How do you grip a surface that is greasy in the middle, positively charged on one flank and negatively charged on the other? That is the problem this site on the glutaredoxin domain of zebrafish glutaredoxin 3 poses for a nanobody.

Here is the target: NQRLKRLINAAPCMLFMKGSPQEPRCGFSRQIIQILKDHNVQYSSFDILSDEEVRQGLKTYSNWPTYPQVYVSGELIGGLDIVKELVESGELENTFPKTVSLE

And our starting binder: QLQLVESGGGLVQAGGSMRLSCAASGTLVIAGMGWHRQAPGKQRELVARILVVVPLYDDSVKGRFTISRDNTKNTVYLQMNSLKVEDTAVYYCAAKAVPPDSEDEGYKYYWGQGTQVTVSS

Structure prediction before any mutation:
Amino acid sequence: NQRLKRLINAAPCMLFMKGSPQEPRCGFSRQIIQILKDHNVQYSSFDILSDEEVRQGLKTYSNWPTYPQVYVSGELIGGLDIVKELVESGELENTFPKTVSLE
Amino acid sequence: QLQLVESGGGLVQAGGSMRLSCAASGTLVIAGMGWHRQAPGKQRELVARILVVVPLYDDSVKGRFTISRDNTKNTVYLQMNSLKVEDTAVYYCAAKAVPPDSEDEGYKYYWGQGTQVTVSS
């Protein structure tokens, strides 16, 4: 669990996904990276397909079995459907840290 | 697979307070919980929903109702203050959930049987 905690806290916003932002490997992961990009959210990512211990470990650590998973300041925010609800409710910007913006 | 049991409803005078509880049991992993209500002759409407950590409220209850969740008990609460006669309705607990071994988001929605809240003037 110490390694998982370090990974979750490796950046203010951490995304655990199937694939990478440049090459997402599932439709759920592809959709969430597009939403984060469209709303100028800065994040770091981890490809859980590259590490089976992380892939299985996060499910039990967070009691959340699906991917993608997004964490802010070490707290699980949810996956794709939760991020969609945050967009629809206007709460996405209040939930994610505003780190860097040229806007 | 998932059972939702509401409690806490009843009769209260306008201006009063009431707390509703909804306990979830079963083997599914709960992604979100919330409350809806249906007044006589009206459609069921959202009252409040709590995502993992973010509460969302209908405008008609903002500032009066508070939703909270105890993840260790899979229980959601609705604290209702400054109740009005128009808050009279059957209140339904709702949850969305997935099997614990599913990596894909395929949430299904589950509903409780409802609990009556009656606000008298």

Numbering runs sequentially along each chain, not by an antibody scheme. Every structure and outcome here is a model's prediction, not a laboratory measurement.

## Mutant 1: S102A+K108D

We begin in the binder's CDR3, where Ser102 grazes target Pro65 and Thr66, and Lys108 has no lasting contact. Our model estimates that the pair leaves binding about the same. Ala102 grazes the same residues and Asp108 stays unengaged, so both positions look peripheral. We keep the starting sequence as our working design.

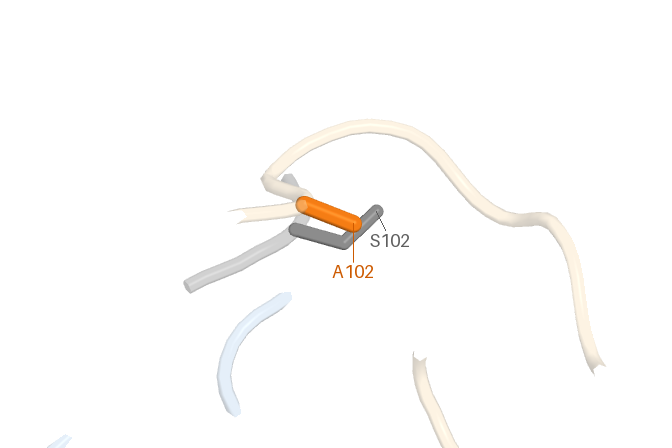
S102A, with the old side chain gray and the new orange; target residues, blue in close-ups, are too distant to appear here. Only one of the repeated predictions is pictured each time, with dashes for its possible hydrogen bonds; some don't hold up in repeat predictions, and the text doesn't count them.

## Mutant 2: V98I+S102A+Y107F

Alongside the peripheral serine, binder Val98 rests on target Pro65, while binder Tyr107 hydrogen-bonds to target Thr66 and leans on Asp81. What these mutations produce is essentially unaltered predicted binding. Ile98 adds target Trp64, and Phe107 gives up the hydrogen bond, which seems either dispensable or compensated.

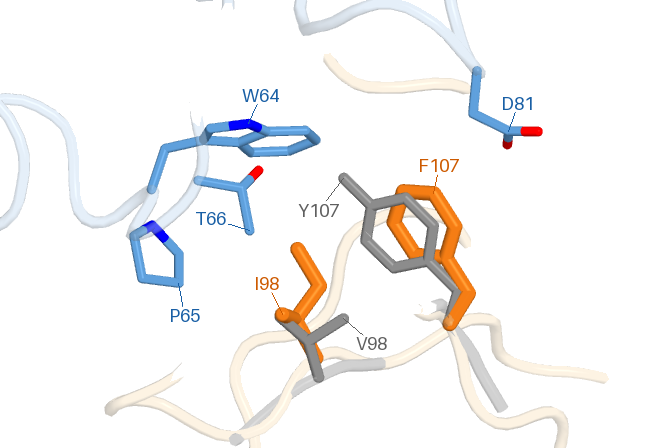
V98I+Y107F beside target Trp64, Pro65, Thr66 and Asp81.

## Mutant 3: E103P+E105W

Binder Glu103 forms salt bridges with target Lys18, Arg55 and Lys59, and a backbone hydrogen bond with Tyr67. Binder Glu105 hydrogen-bonds to the target backbone at Leu80 and Asp81. The predicted direction for binding: sharply downward. The model finds no convincing placement for the binder. Removing both carboxylates probably costs important anchors, though we cannot separate that from proline's rigidity or tryptophan's bulk.

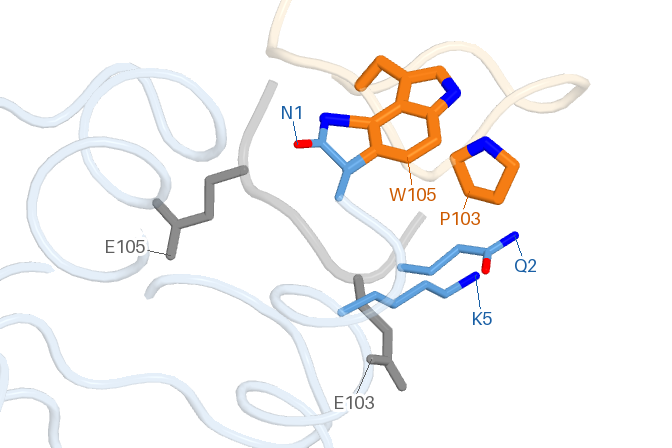
E103P+E105W, with the old binder overlaid on the new pose, near target Asn1, Gln2 and Lys5.

## Mutant 4: V54D+Y107R

Binder Val54, in CDR2, sits against target Leu86, and the tyrosine meets target Thr66 and Asp81. Engineered into the working design, these mutations greatly loosen predicted binding. Again no reliable pose emerges. Aspartate may suit a leucine neighbor poorly, but either new charge could be responsible.

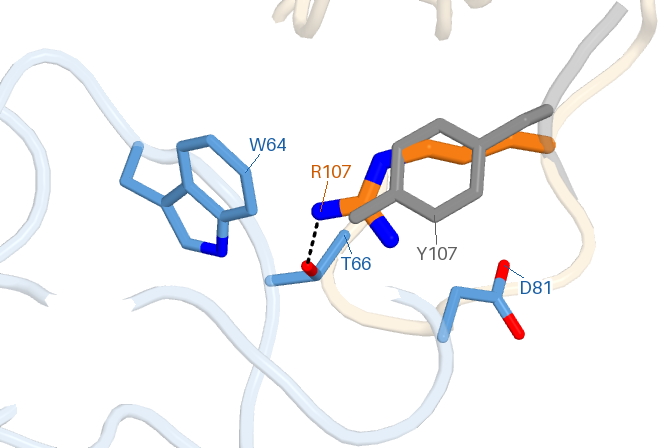
Y107R with target Trp64, Thr66 and Asp81.

## Mutant 5: V98I+G106N

Binder Val98 touches target Pro65, while binder Gly106 has no stable partner. Our model estimates that this pair boosts binding. Ile98 reaches target Trp64, and Asn106 makes no steady contact. Extra packing or a less flexible loop might help, but neither mutation is isolated, and V98I has already appeared in a neutral mutant. This becomes the working design.

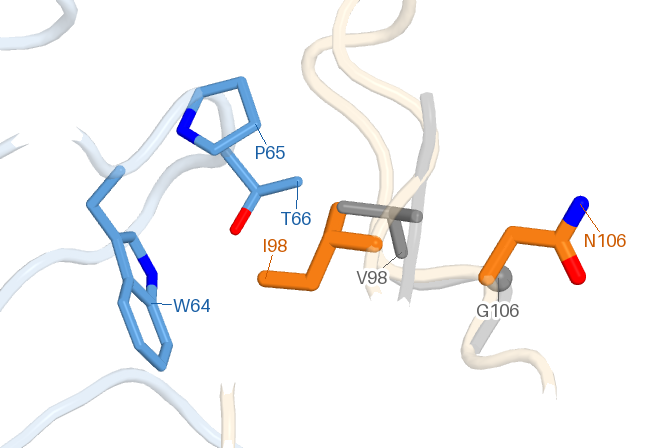
V98I+G106N near target Trp64, Pro65 and Thr66.

## Mutant 6: V29H+V52M+D104F

Binder Val29, in CDR1, touches target Pro65; binder Val52 meets target Trp64 and Ile77; binder Asp104 lies against target Phe28. What the trio produces is weaker predicted binding. His29 hydrogen-bonds to target Asn63 and Met52 spreads across the hydrophobic patch. Yet Phe104 leaves Phe28, and binder Glu103 loses its bridge to target Lys18. Those losses may outweigh the gains.

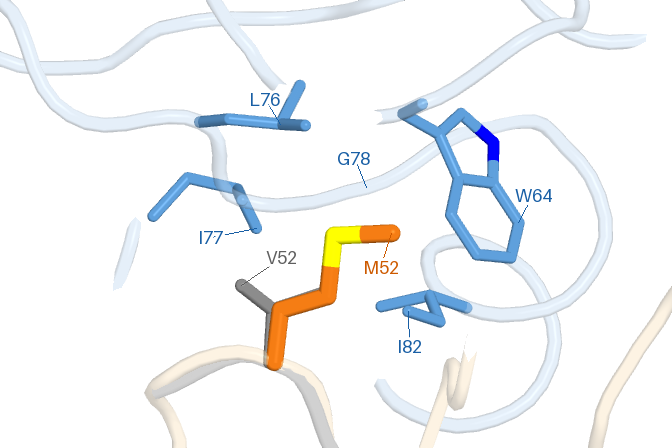
V52M among target Trp64, Leu76, Ile77, Gly78 and Ile82.

## Mutant 7: V52A+S102E+E105A

In the binder, Val52 covers the hydrophobic patch, Ser102 skims the edge, and Glu105 holds the target's backbone. The computed direction for binding: steeply downward. Ala52 loses target Trp64, Glu102 remains marginal, and Ala105 forfeits the hydrogen bonds. The two truncations are the likely cause, in unknown proportions.

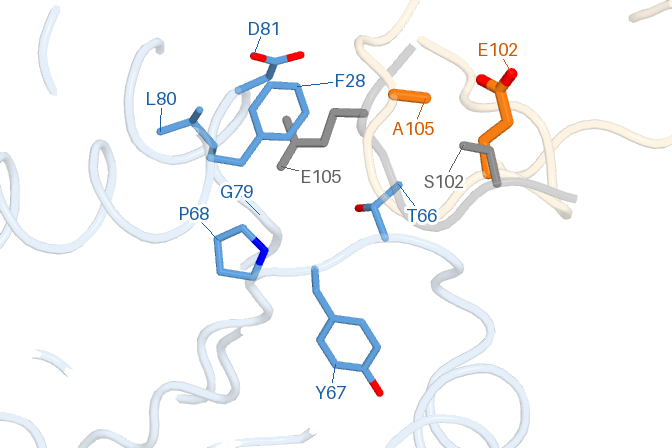
S102E+E105A with target residues including Phe28, Thr66, Leu80 and Asp81.

## Mutant 8: V29R+P99I+D104V

Binder Val29 rests on target Pro65, which binder Pro99 only brushes, and binder Asp104 meets target Phe28. Built into the working design, these mutations loosen modelled binding severely. Arg29 trades Pro65 for target Asn63 and Trp64, Ile99 disengages, and Val104 keeps Phe28. Binder Glu103 loses its bridge to target Arg55, suggesting a disturbed CDR3.

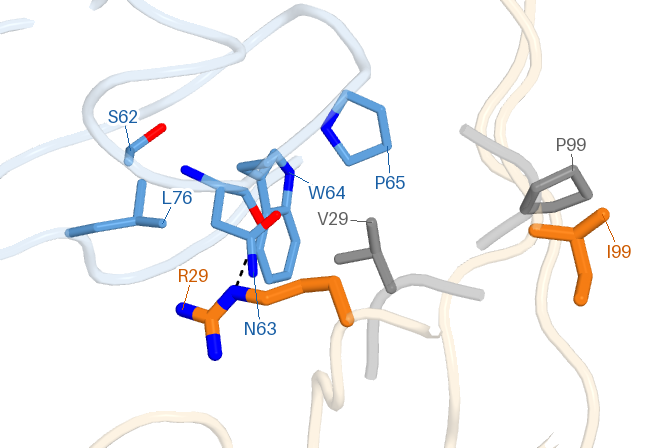
V29R+P99I beside target Ser62, Asn63, Trp64, Pro65 and Leu76.

## Mutant 9: S102A+D104E

The binder's serine skims target Pro65 and Thr66, and its aspartate touches target Phe28. Our model estimates that this pair diminishes binding slightly. Both replacements keep those contacts, but binder Glu103 loses target Lys18, and binder Ile98 loses target Trp64. Perhaps the longer acid nudges the loop.

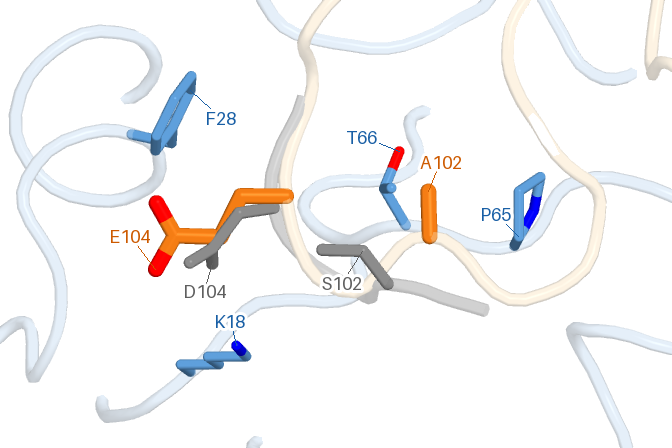
S102A+D104E with target Lys18, Phe28, Pro65 and Thr66.

## Mutant 10: I98M+D104E+Y107F

Binder Ile98 contacts target Trp64 and Pro65; binder Asp104 and Tyr107 meet target Phe28 and Asp81, respectively. What this combination produces is slightly tighter predicted binding. Met98 adds target Thr66, Phe107 adds Trp64, and Glu104 keeps Phe28. Better packing may offset binder Glu103 losing its backbone bond to target Tyr67. We carry all three mutations forward.

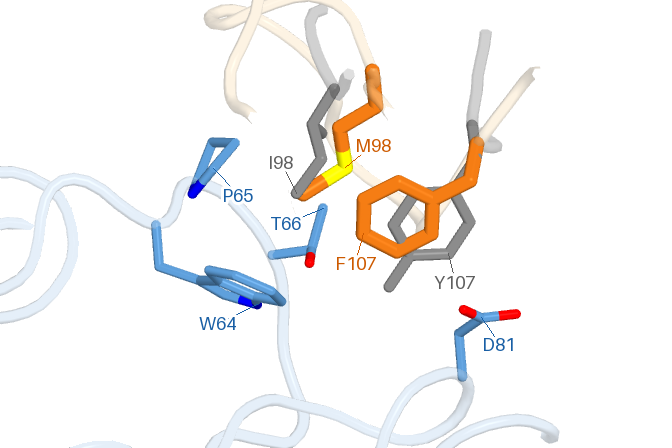
I98M+Y107F against target Trp64, Pro65, Thr66 and Asp81.

## Mutant 11: V52M+S102M

Binder Val52 sits on target Trp64 and Ile77, with binder Ser102 still at the rim. The predicted shift in binding: essentially none. Each methionine keeps its predecessor's partners, so the added length apparently buys little.

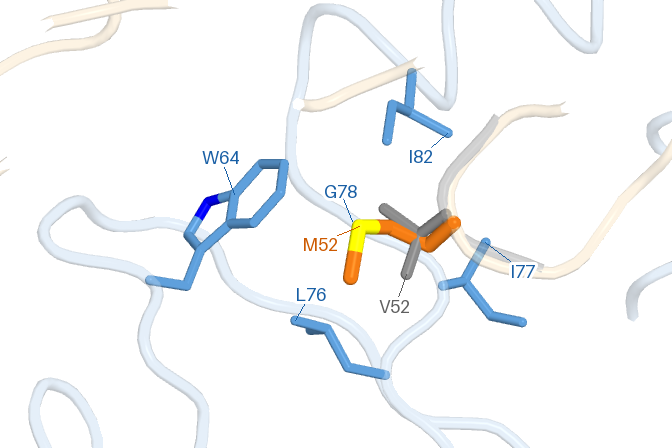
V52M beside target Trp64, Leu76, Ile77, Gly78 and Ile82.

## Mutant 12: S102A

Now binder Ser102, lightly touching target Pro65 and Thr66, changes alone. Engineered into the working design, S102A roughly preserves predicted binding. Alanine makes the same glancing contacts, suggesting that the hydroxyl contributes little. Serine stays.

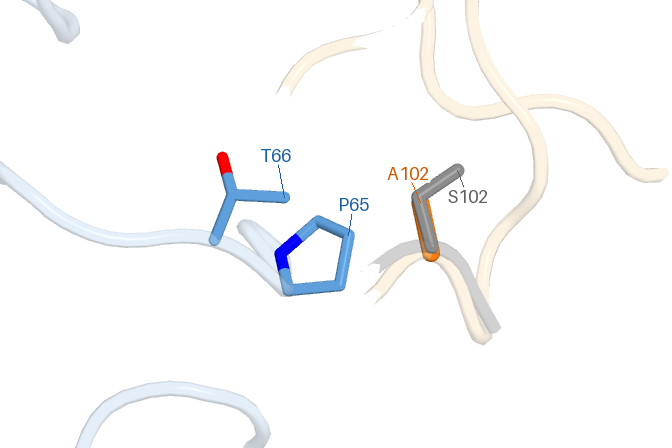
S102A near target Pro65 and Thr66.

## Mutant 13: M98I+E103D

Binder Met98 spans target Trp64, Pro65 and Thr66, while binder Glu103 bridges to target Arg55 and Lys59. Our model estimates that the pair diminishes binding. Ile98 retains only Pro65, whereas Asp103 keeps both bridges and adds target Lys18. Lost packing or a strained fit for the shorter acid could explain this; an extra salt bridge guarantees nothing.

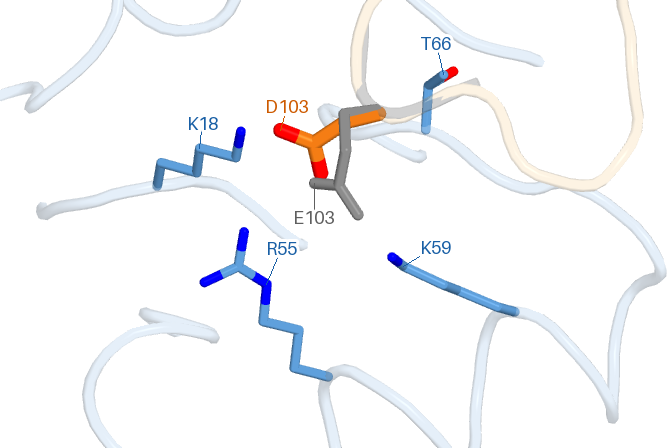
E103D with target Lys18, Arg55, Lys59 and Thr66.

## Mutant 14: V52I+E105Y

Binder Val52 contacts target Trp64 and Ile77, and binder Glu105 bonds to the backbone of target Leu80 and Asp81. What these mutations produce is far weaker predicted binding. Ile52 exchanges Ile77 for target Leu76, and Tyr105 keeps the hydrogen bonds, so contacts hardly explain the drop. One possibility is that this spot, the start of a target helix, prefers a negative charge.

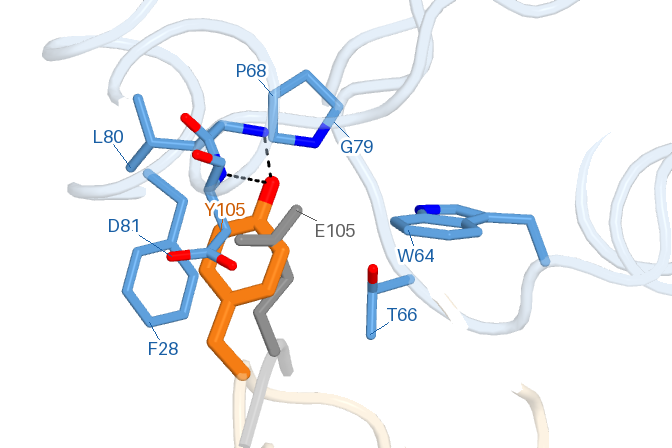
E105Y among target residues including Phe28, Gly79, Leu80 and Asp81.

## Mutant 15: L56I

Binder Leu56, in CDR2, lies against target Glu85, Ser89 and Glu91. The computed change in binding: little or none. Ile56 keeps only Ser89, so close packing on this polar edge seems unimportant. Leucine stays.

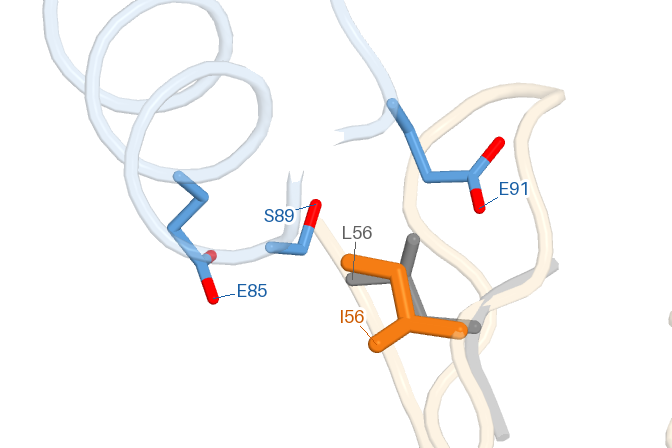
L56I beside target Glu85, Ser89 and Glu91.

## Mutant 16: E104D

Binder Glu104, resting on target Phe28, reverts to aspartate. Introduced into the working design, this mutation tightens predicted binding. Asp104 keeps Phe28, and binder Glu103 regains contact with target Lys18, although binder Met98 loses target Trp64 and Pro65. The shorter acid plausibly seats its neighbor better, consistent with mutant 9. We keep it.

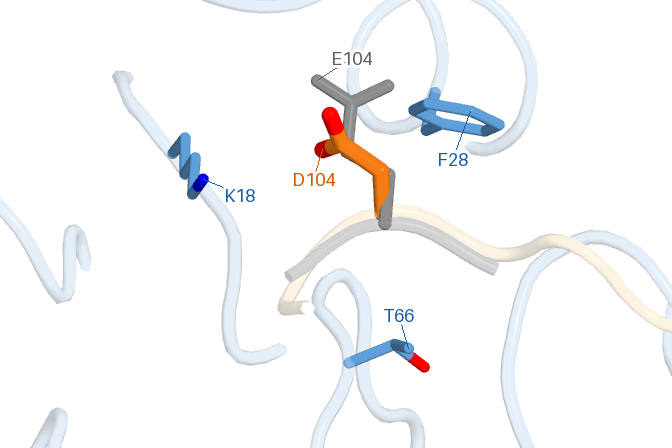
E104D with target Lys18, Phe28 and Thr66.

## What this target wants

The overall best design carries V98M+G106N+Y107F and is predicted to bind far better than the start: QLQLVESGGGLVQAGGSMRLSCAASGTLVIAGMGWHRQAPGKQRELVARILVVVPLYDDSVKGRFTISRDNTKNTVYLQMNSLKVEDTAVYYCAAKAMPPDSEDENFKYYWGQGTQVTVSS

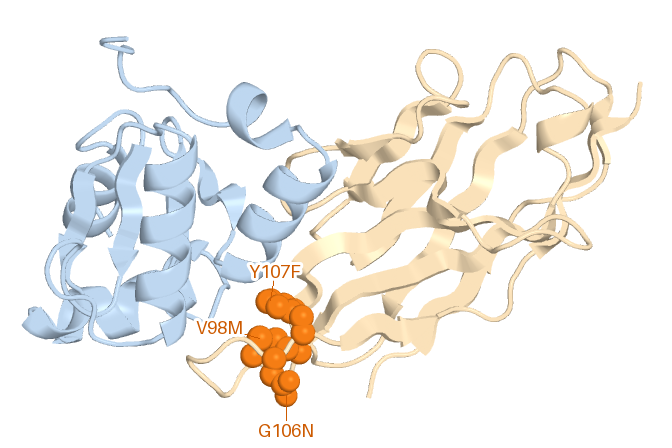
The final complex, target pale blue and binder pale orange, with side chains that differ from the start as orange spheres.

The predictions favor an acidic stretch in the binder's CDR3: Glu103 facing target Lys18, Arg55 and Lys59; Asp104 against target Phe28; and Glu105 on the backbone of target Leu80 and Asp81. Of these preferences, only aspartate over glutamate at 104 is tested in isolation. On the acidic flank, binder Arg49 and Lys96, never mutated here, supply positive partners for target Glu85 and Asp81.

Between the charges, the predictions favor hydrophobic side chains. Binder Val29, Ala31, Leu51, Val52 and Val54 cover the patch around target Trp64, Ile77, Ile82 and Leu86. Binder Met98, Asn106 and Phe107 are favored as a set, while positions 56, 102 and 108 tolerate the changes seen in the neutral mutants.

They disfavor combinations that remove the CDR3 acids, trim binder Val52, or put charges at binder positions 54 and 107. Above all, they suggest that contacts gained elsewhere are a poor trade for disturbing that acidic loop.